The target is a bacterial PqqD family protein, possibly just one domain of it. The binder is a nanobody of 121 residues, which starts out against a site built from strands and loops, with a helix alongside.

Target sequence: MSRKSGIKKEDQGMKQITLDTIVRKNDDIFTGAIDNETVAMSIQSGKYYQLNKTGSRILALLDHPRSIRELCEAIQGNYKMDYDVCQNDILEFMQEMANKNLILTV

Starting nanobody: QVQLQESGGGLVQPGGSLRLSCAASGRISGRDALSWFRQAPGKEREFVAVARWRGDSVFYADSVQGRFTVSRDDAKNTVYLQMNSLKPEDTAVYYCAIWVRTSGGPGPLYWGQGTQVTVSA

Computed backbone of the complex, before any changes:
Amino acid sequence: MSRKSGIKKEDQGMKQITLDTIVRKNDDIFTGAIDNETVAMSIQSGKYYQLNKTGSRILALLDHPRSIRELCEAIQGNYKMDYDVCQNDILEFMQEMANKNLILTV
Amino acid sequence: QVQLQESGGGLVQPGGSLRLSCAASGRISGRDALSWFRQAPGKEREFVAVARWRGDSVFYADSVQGRFTVSRDDAKNTVYLQMNSLKPEDTAVYYCAIWVRTSGGPGPLYWGQGTQVTVSA
């Protein structure tokens, strides 16, 4: 680990997600079912997004903040994948959720 | 376990006003969200306004900002949508919906049956 400058090398983007990133639900997001589809709605913008089963499961697991690593471990049964593949898929998905403000980094 | 009933729709001329009511029964938490949506014939359901059930802030769609106002009567467990300066484009069935916050997973979303608003000369 290098700290040779006065600027921490942490922010290559506000929403960059790694396995050690802790995430939480955005309290302004509500979820519900419309026409047998799960959606998430932002009360801040009035926009709503369709969630797939993985997204719904992740939001359910975020009853308190969790690391991406913890989320991968909890989801393992649904993917039936090796551990490395699951982590990459979840990282991509969590980045998308963060970009849409459905989750927040802690 | 939440039931919603909208009322107050009707026929009105352009520039007129209507006040819609959404009466709720059942258990509603102040942290739940209430929204108004509308649906014109042949179109998808469109967002109108959203607020927490007991919150002070309301977010409005751009198309209604400044013309529509949400208010509340806590004693009657009722939310109102005051619609002023109505335009033919506001013609739709208006729905209220309650988004229930849960500790995990998607919460129930309860809809009213809708009330028709028609704006025509």

Numbering is sequential along each chain, with no antibody scheme. All structures and outcomes here come from computational prediction and evaluation of the interface, not from measurement. Each round mutates the baseline, the best nanobody so far.

What happens with W to H at position 99, in the nanobody's CDR3 loop?

Result: The mutation ranks lower. W99 lies against the target's F30, T31, V39 and M41, whereas the histidine variant cannot be placed reliably. A smaller, more polar ring probably covers this largely hydrophobic patch less well.

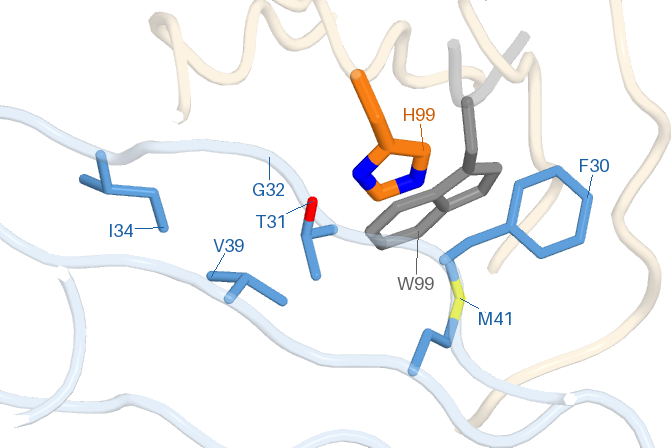
W to H at position 99 near target F30, T31, V39 and M41, with the old side chain gray, the new one orange and target residues blue. In every panel, a dashed line is a polar contact in that particular model; the description keeps to bonds found in a majority of the models.

How about W to F at position 99 with R to V at position 101, both in CDR3?

Result: The pair comes out behind in the prediction. Phenylalanine offers less surface than tryptophan, and valine cannot reproduce R101's hydrogen bond to the backbone of target D27. With the binding position uncertain, neither can be singled out.

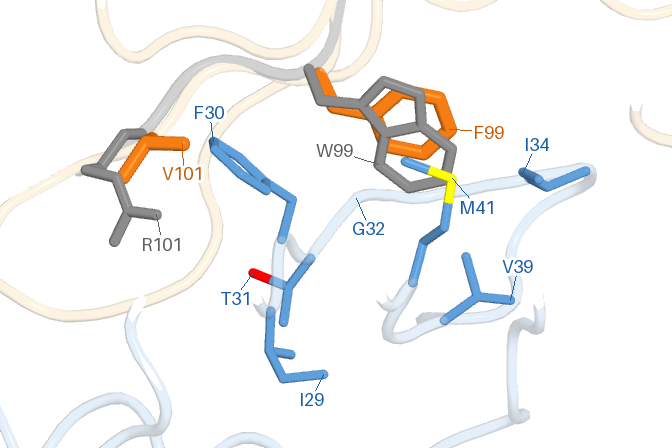
W to F at position 99 and R to V at position 101, laid onto the earlier pose, near target F30, V39 and M41.

What does R to Y at position 101 do alone?

Result: The ranking is about level, and the baseline stays. Tyrosine keeps arginine's contact with target D27 and F30 but loses the hydrogen bond, and nanobody A33, V50 and P106 shed some packing. That hydrogen bond therefore appears dispensable.

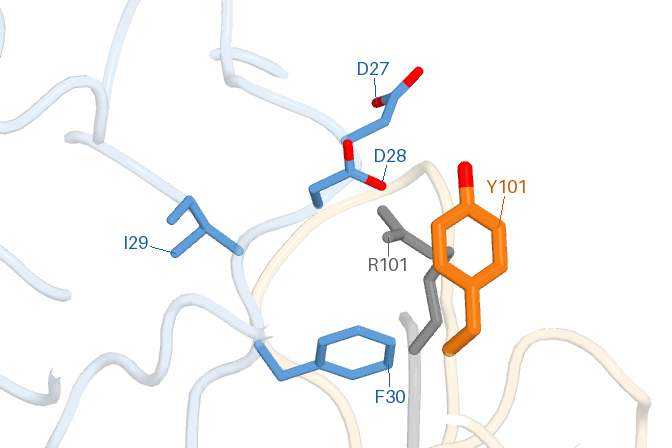
R to Y at position 101, beside target D27 and F30.

What follows from V to A at position 50 and F to L at position 59 in CDR2, plus G to I at position 104 and G to Y at position 107 in CDR3?

Result: This set is computed to be unfavorable, and no dependable complex emerges. In the baseline, V50 meets target M41 and I43, F59 covers target Q44 to G46, and G107 hydrogen-bonds to target T31 through its backbone. Shrinking the CDR2 side chains could leave gaps, while replacing glycines could strain CDR3.

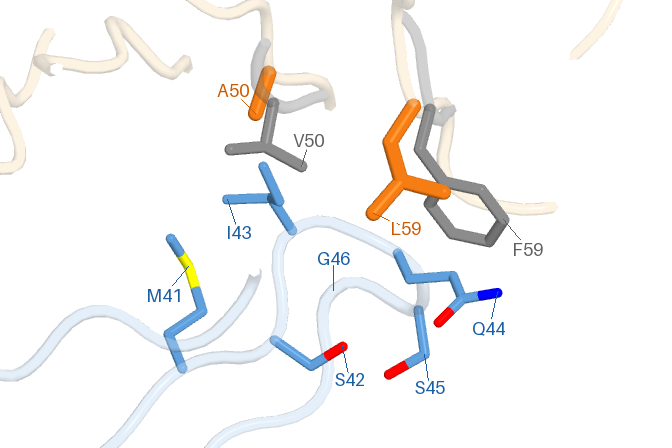
V to A at position 50 and F to L at position 59, laid onto the earlier pose, near target M41 to G46.

How does CDR3 respond to V to I at position 100, S to I at position 103, G to L at position 107 and L to H at position 109?

Result: The variant is predicted to bind worse, and its placement is unclear. Baseline V100 has no lasting contact, but S103 and G107 make backbone hydrogen bonds to target K25 and T31, and L109 rests on target G32 and I34. Extra bulk might disturb this close approach.

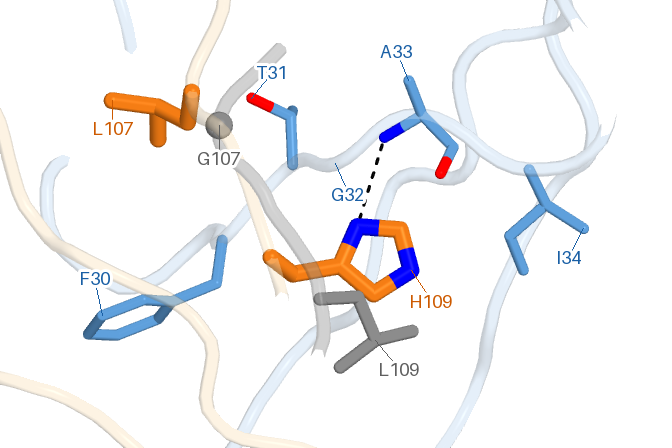
G to L at position 107 and L to H at position 109, near target F30 to I34.

What about F to L at position 59 with P to F at position 106 in CDR3?

Result: The combination ranks lower. It removes the ring beside target Q44 to G46, and a proline that touches target T31, T38 and S56 and may shape the loop. The modelled complex is too uncertain to show which matters.

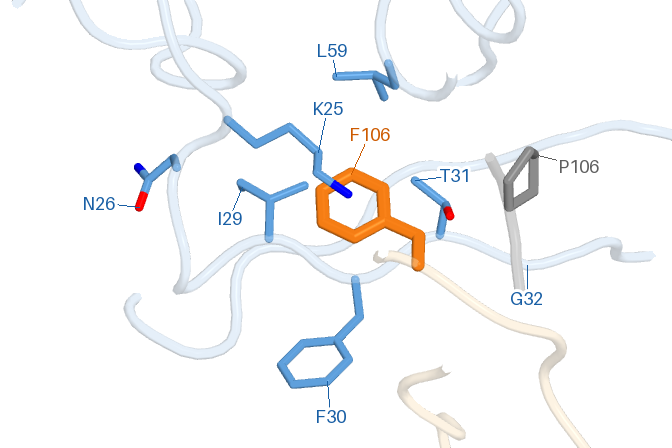
P to F at position 106, laid onto the earlier pose, near target F30, T31 and L59.

What is the effect of W to I at position 99?

Result: Isoleucine comes out behind in the prediction, with no trustworthy placement. It is hydrophobic, so greasiness alone seems insufficient. Alongside the histidine result, this suggests that target F30, V39 and M41 need tryptophan's broad, flat surface.

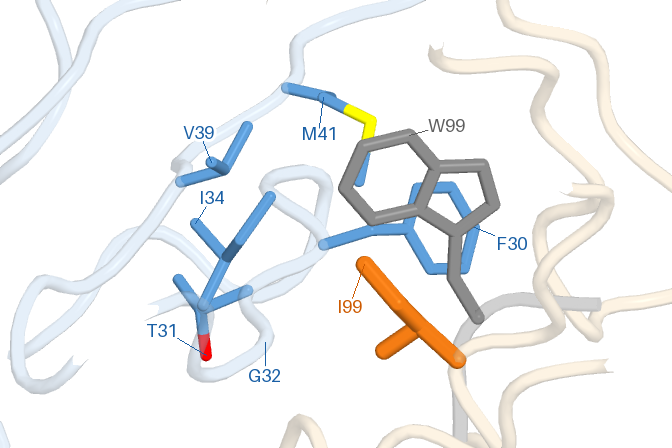
W to I at position 99, near target F30, V39 and M41.

Where do R to Q at position 52 in CDR2, W to P at position 99, G to V at position 104 and G to D at position 105 lead?

Result: Together they are computed to be unfavorable, leaving the binding position unresolved. Baseline R52 forms a salt bridge with target D28, which neutral glutamine cannot do. The large ring at 99 also goes, as do flexible glycines that only graze the target, so several causes are plausible.

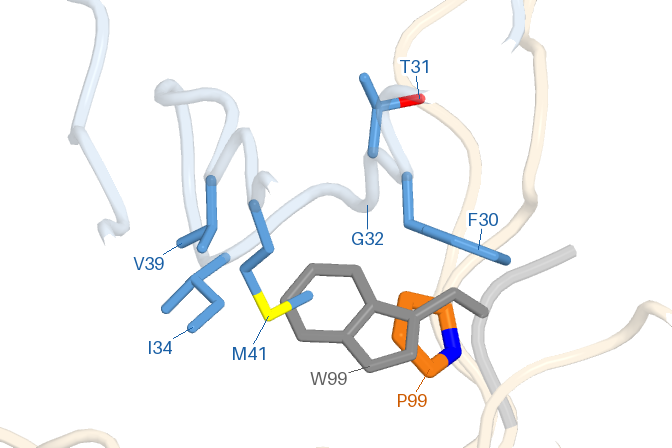
W to P at position 99, near target F30, V39 and M41.

How does R to N at position 101 fare?

Result: Asparagine ranks higher and enters the baseline. It still touches target F30 but gives up D27, while nanobody S103 and G107 each lose a backbone hydrogen bond. These contacts do not explain the gain.

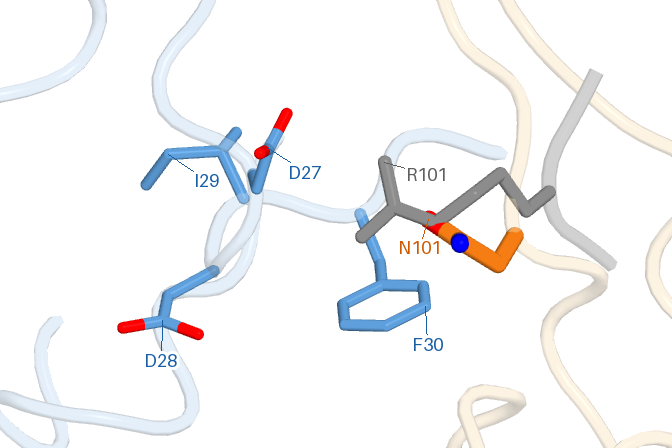
R to N at position 101, near target D27 and F30.

What comes of F to M at position 59?

Result: The mutation is predicted to bind worse. Methionine retains contact with target S45 and G46 but loses Q44. A rigid ring may cover this stretch better than a flexible chain.

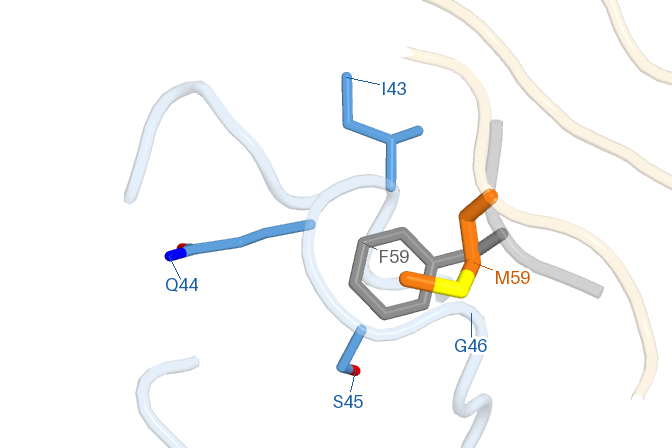
F to M at position 59, beside target I43 to G46.

What about V to M at position 50, V to L at position 100, N to M at position 101 and P to Q at position 106?

Result: This variant ranks far lower. M50 newly reaches target F30 and Q106 hydrogen-bonds to target T31, while M101 stays on F30 and L100 makes no stable contact. However, the nanobody shifts, and its R52 loses the hydrogen bond to target D27. The new contacts may come at the expense of overall fit.

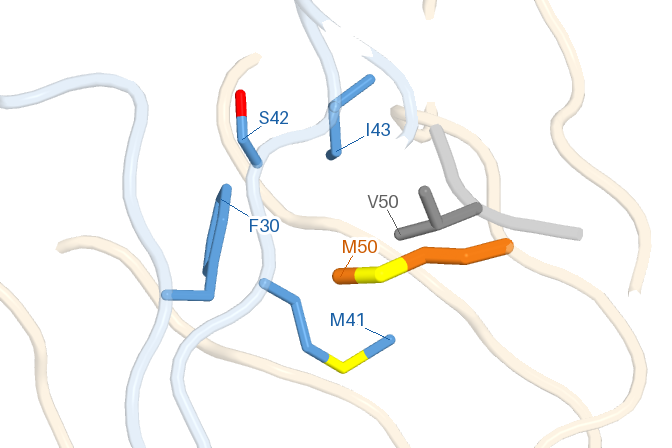
V to M at position 50, near target F30, M41 and I43.

What happens with V to N at position 50 and L to S at position 109?

Result: The pair comes out ahead in the prediction, and both are kept. N50 preserves valine's packing against target M41 and I43 and adds hydrogen bonds to the backbone of S42 and I43. S109 trades leucine's contact with target G32 for a hydrogen bond to the backbone of target A33. Nanobody W111 also bonds there, and G107 regains its lost bond to target T31, though R52 and F59 lose some packing. Small polar side chains plausibly satisfy exposed backbone groups, but the two mutations share the credit.

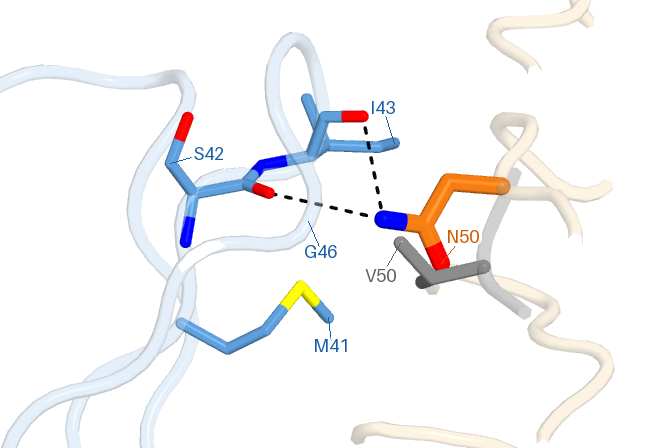
V to N at position 50, beside target M41, S42 and I43.

What do W to I at position 99, G to S at position 104, G to D at position 105 and S to Q at position 109 do?

Result: They are computed to be strongly unfavorable, with no reliable complex. Baseline W99 now spans target G32 and I34 too, while G105 and S109 hydrogen-bond to target T31 and A33. Isoleucine at 99 has already ranked lower alone, so it probably contributes.

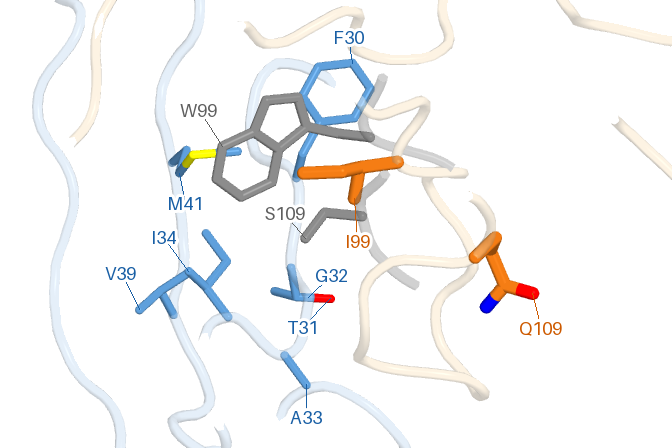
W to I at position 99 and S to Q at position 109, near target F30 to I34, V39 and M41.

How about S to T at position 57 in CDR2, N to F at position 101, S to R at position 103 and P to L at position 106?

Result: The variant is predicted to bind better, and all four join the baseline. F101 lies against target D27 as well as F30. L106 meets target T31, L59 and A60, where proline touched S56. Position 57 still has no lasting contact, and R103 only brushes the target. Added hydrophobic coverage is a likely reason, though no mutation is isolated.

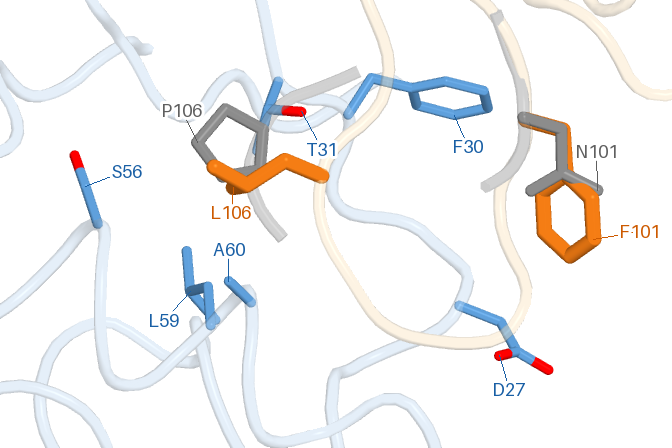
P to L at position 106 and N to F at position 101, with the old binder laid onto the new pose, near target D27, F30, L59 and A60.

What follows from V to T at position 58 in CDR2 and G to D at position 104?

Result: The pair comes out far behind in the prediction. Position 58 makes no stable contact either way. Glycine at 104 only skims the target, whereas D104 touches target A60 and forms a backbone hydrogen bond with it, and nanobody L106 loses target L59. A reshaped loop, or a negative charge near target D63, could be responsible.

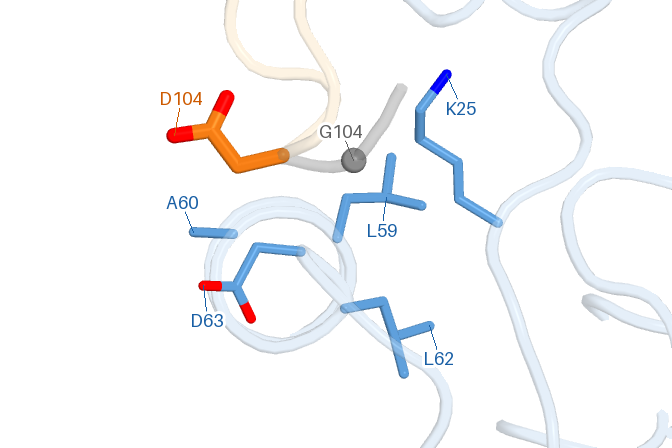
G to D at position 104, near target L59, A60 and D63.

And R to W at position 31 in CDR1, with S to R at position 109?

Result: These rank far lower, and the placement becomes uncertain. Nanobody R31 only grazes target D27 and F30, though its charge may complement the aspartate. A long arginine at 109 is unlikely to reproduce serine's close hydrogen bond to target A33.

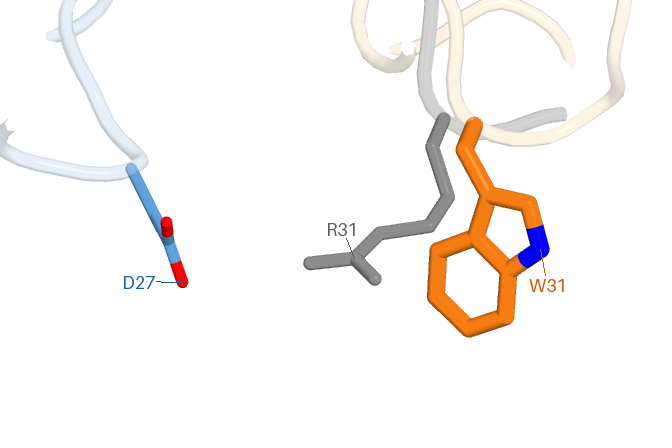
R to W at position 31, laid onto the earlier pose, near target D27.

The best design overall carries N50, T57, F101, R103, L106 and S109. It ranks far higher than the start, and its interface is predicted with confidence.

Final nanobody: QVQLQESGGGLVQPGGSLRLSCAASGRISGRDALSWFRQAPGKEREFVANARWRGDTVFYADSVQGRFTVSRDDAKNTVYLQMNSLKPEDTAVYYCAIWVFTRGGLGPSYWGQGTQVTVSA

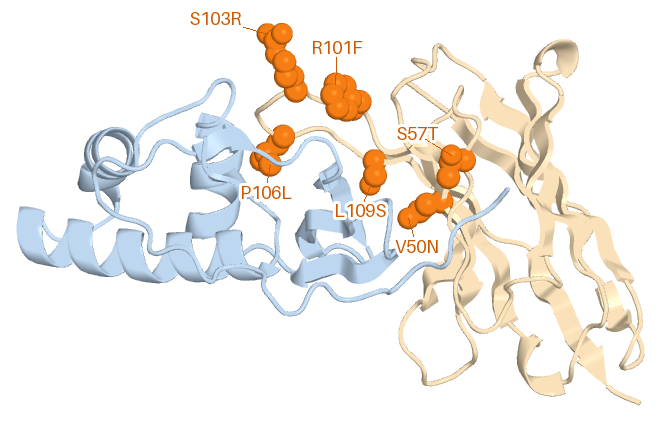
The final complex, with the target pale blue, the binder pale orange and side chains that differ from the start as orange spheres.

For this target, the predictions most clearly favor a broad aromatic core: nanobody W99 over target F30, I34, V39 and M41, and F59 beside target I43 and Q44. Framework F37, R45, F47 and W111 extend the interface but go untested. With evidence only from combined mutations, the predictions also favor small hydrogen-bonding side chains at nanobody positions 50 and 109, leucine at 106 against the target's helix, and R52 paired with target D28. Position 101 accepts varied chemistry beside target F30. They argue against shrinking W99 or swapping F59 for a flexible chain and, less certainly, against bulky residues at 109 or replacing the CDR3 glycines at 104, 105 and 107.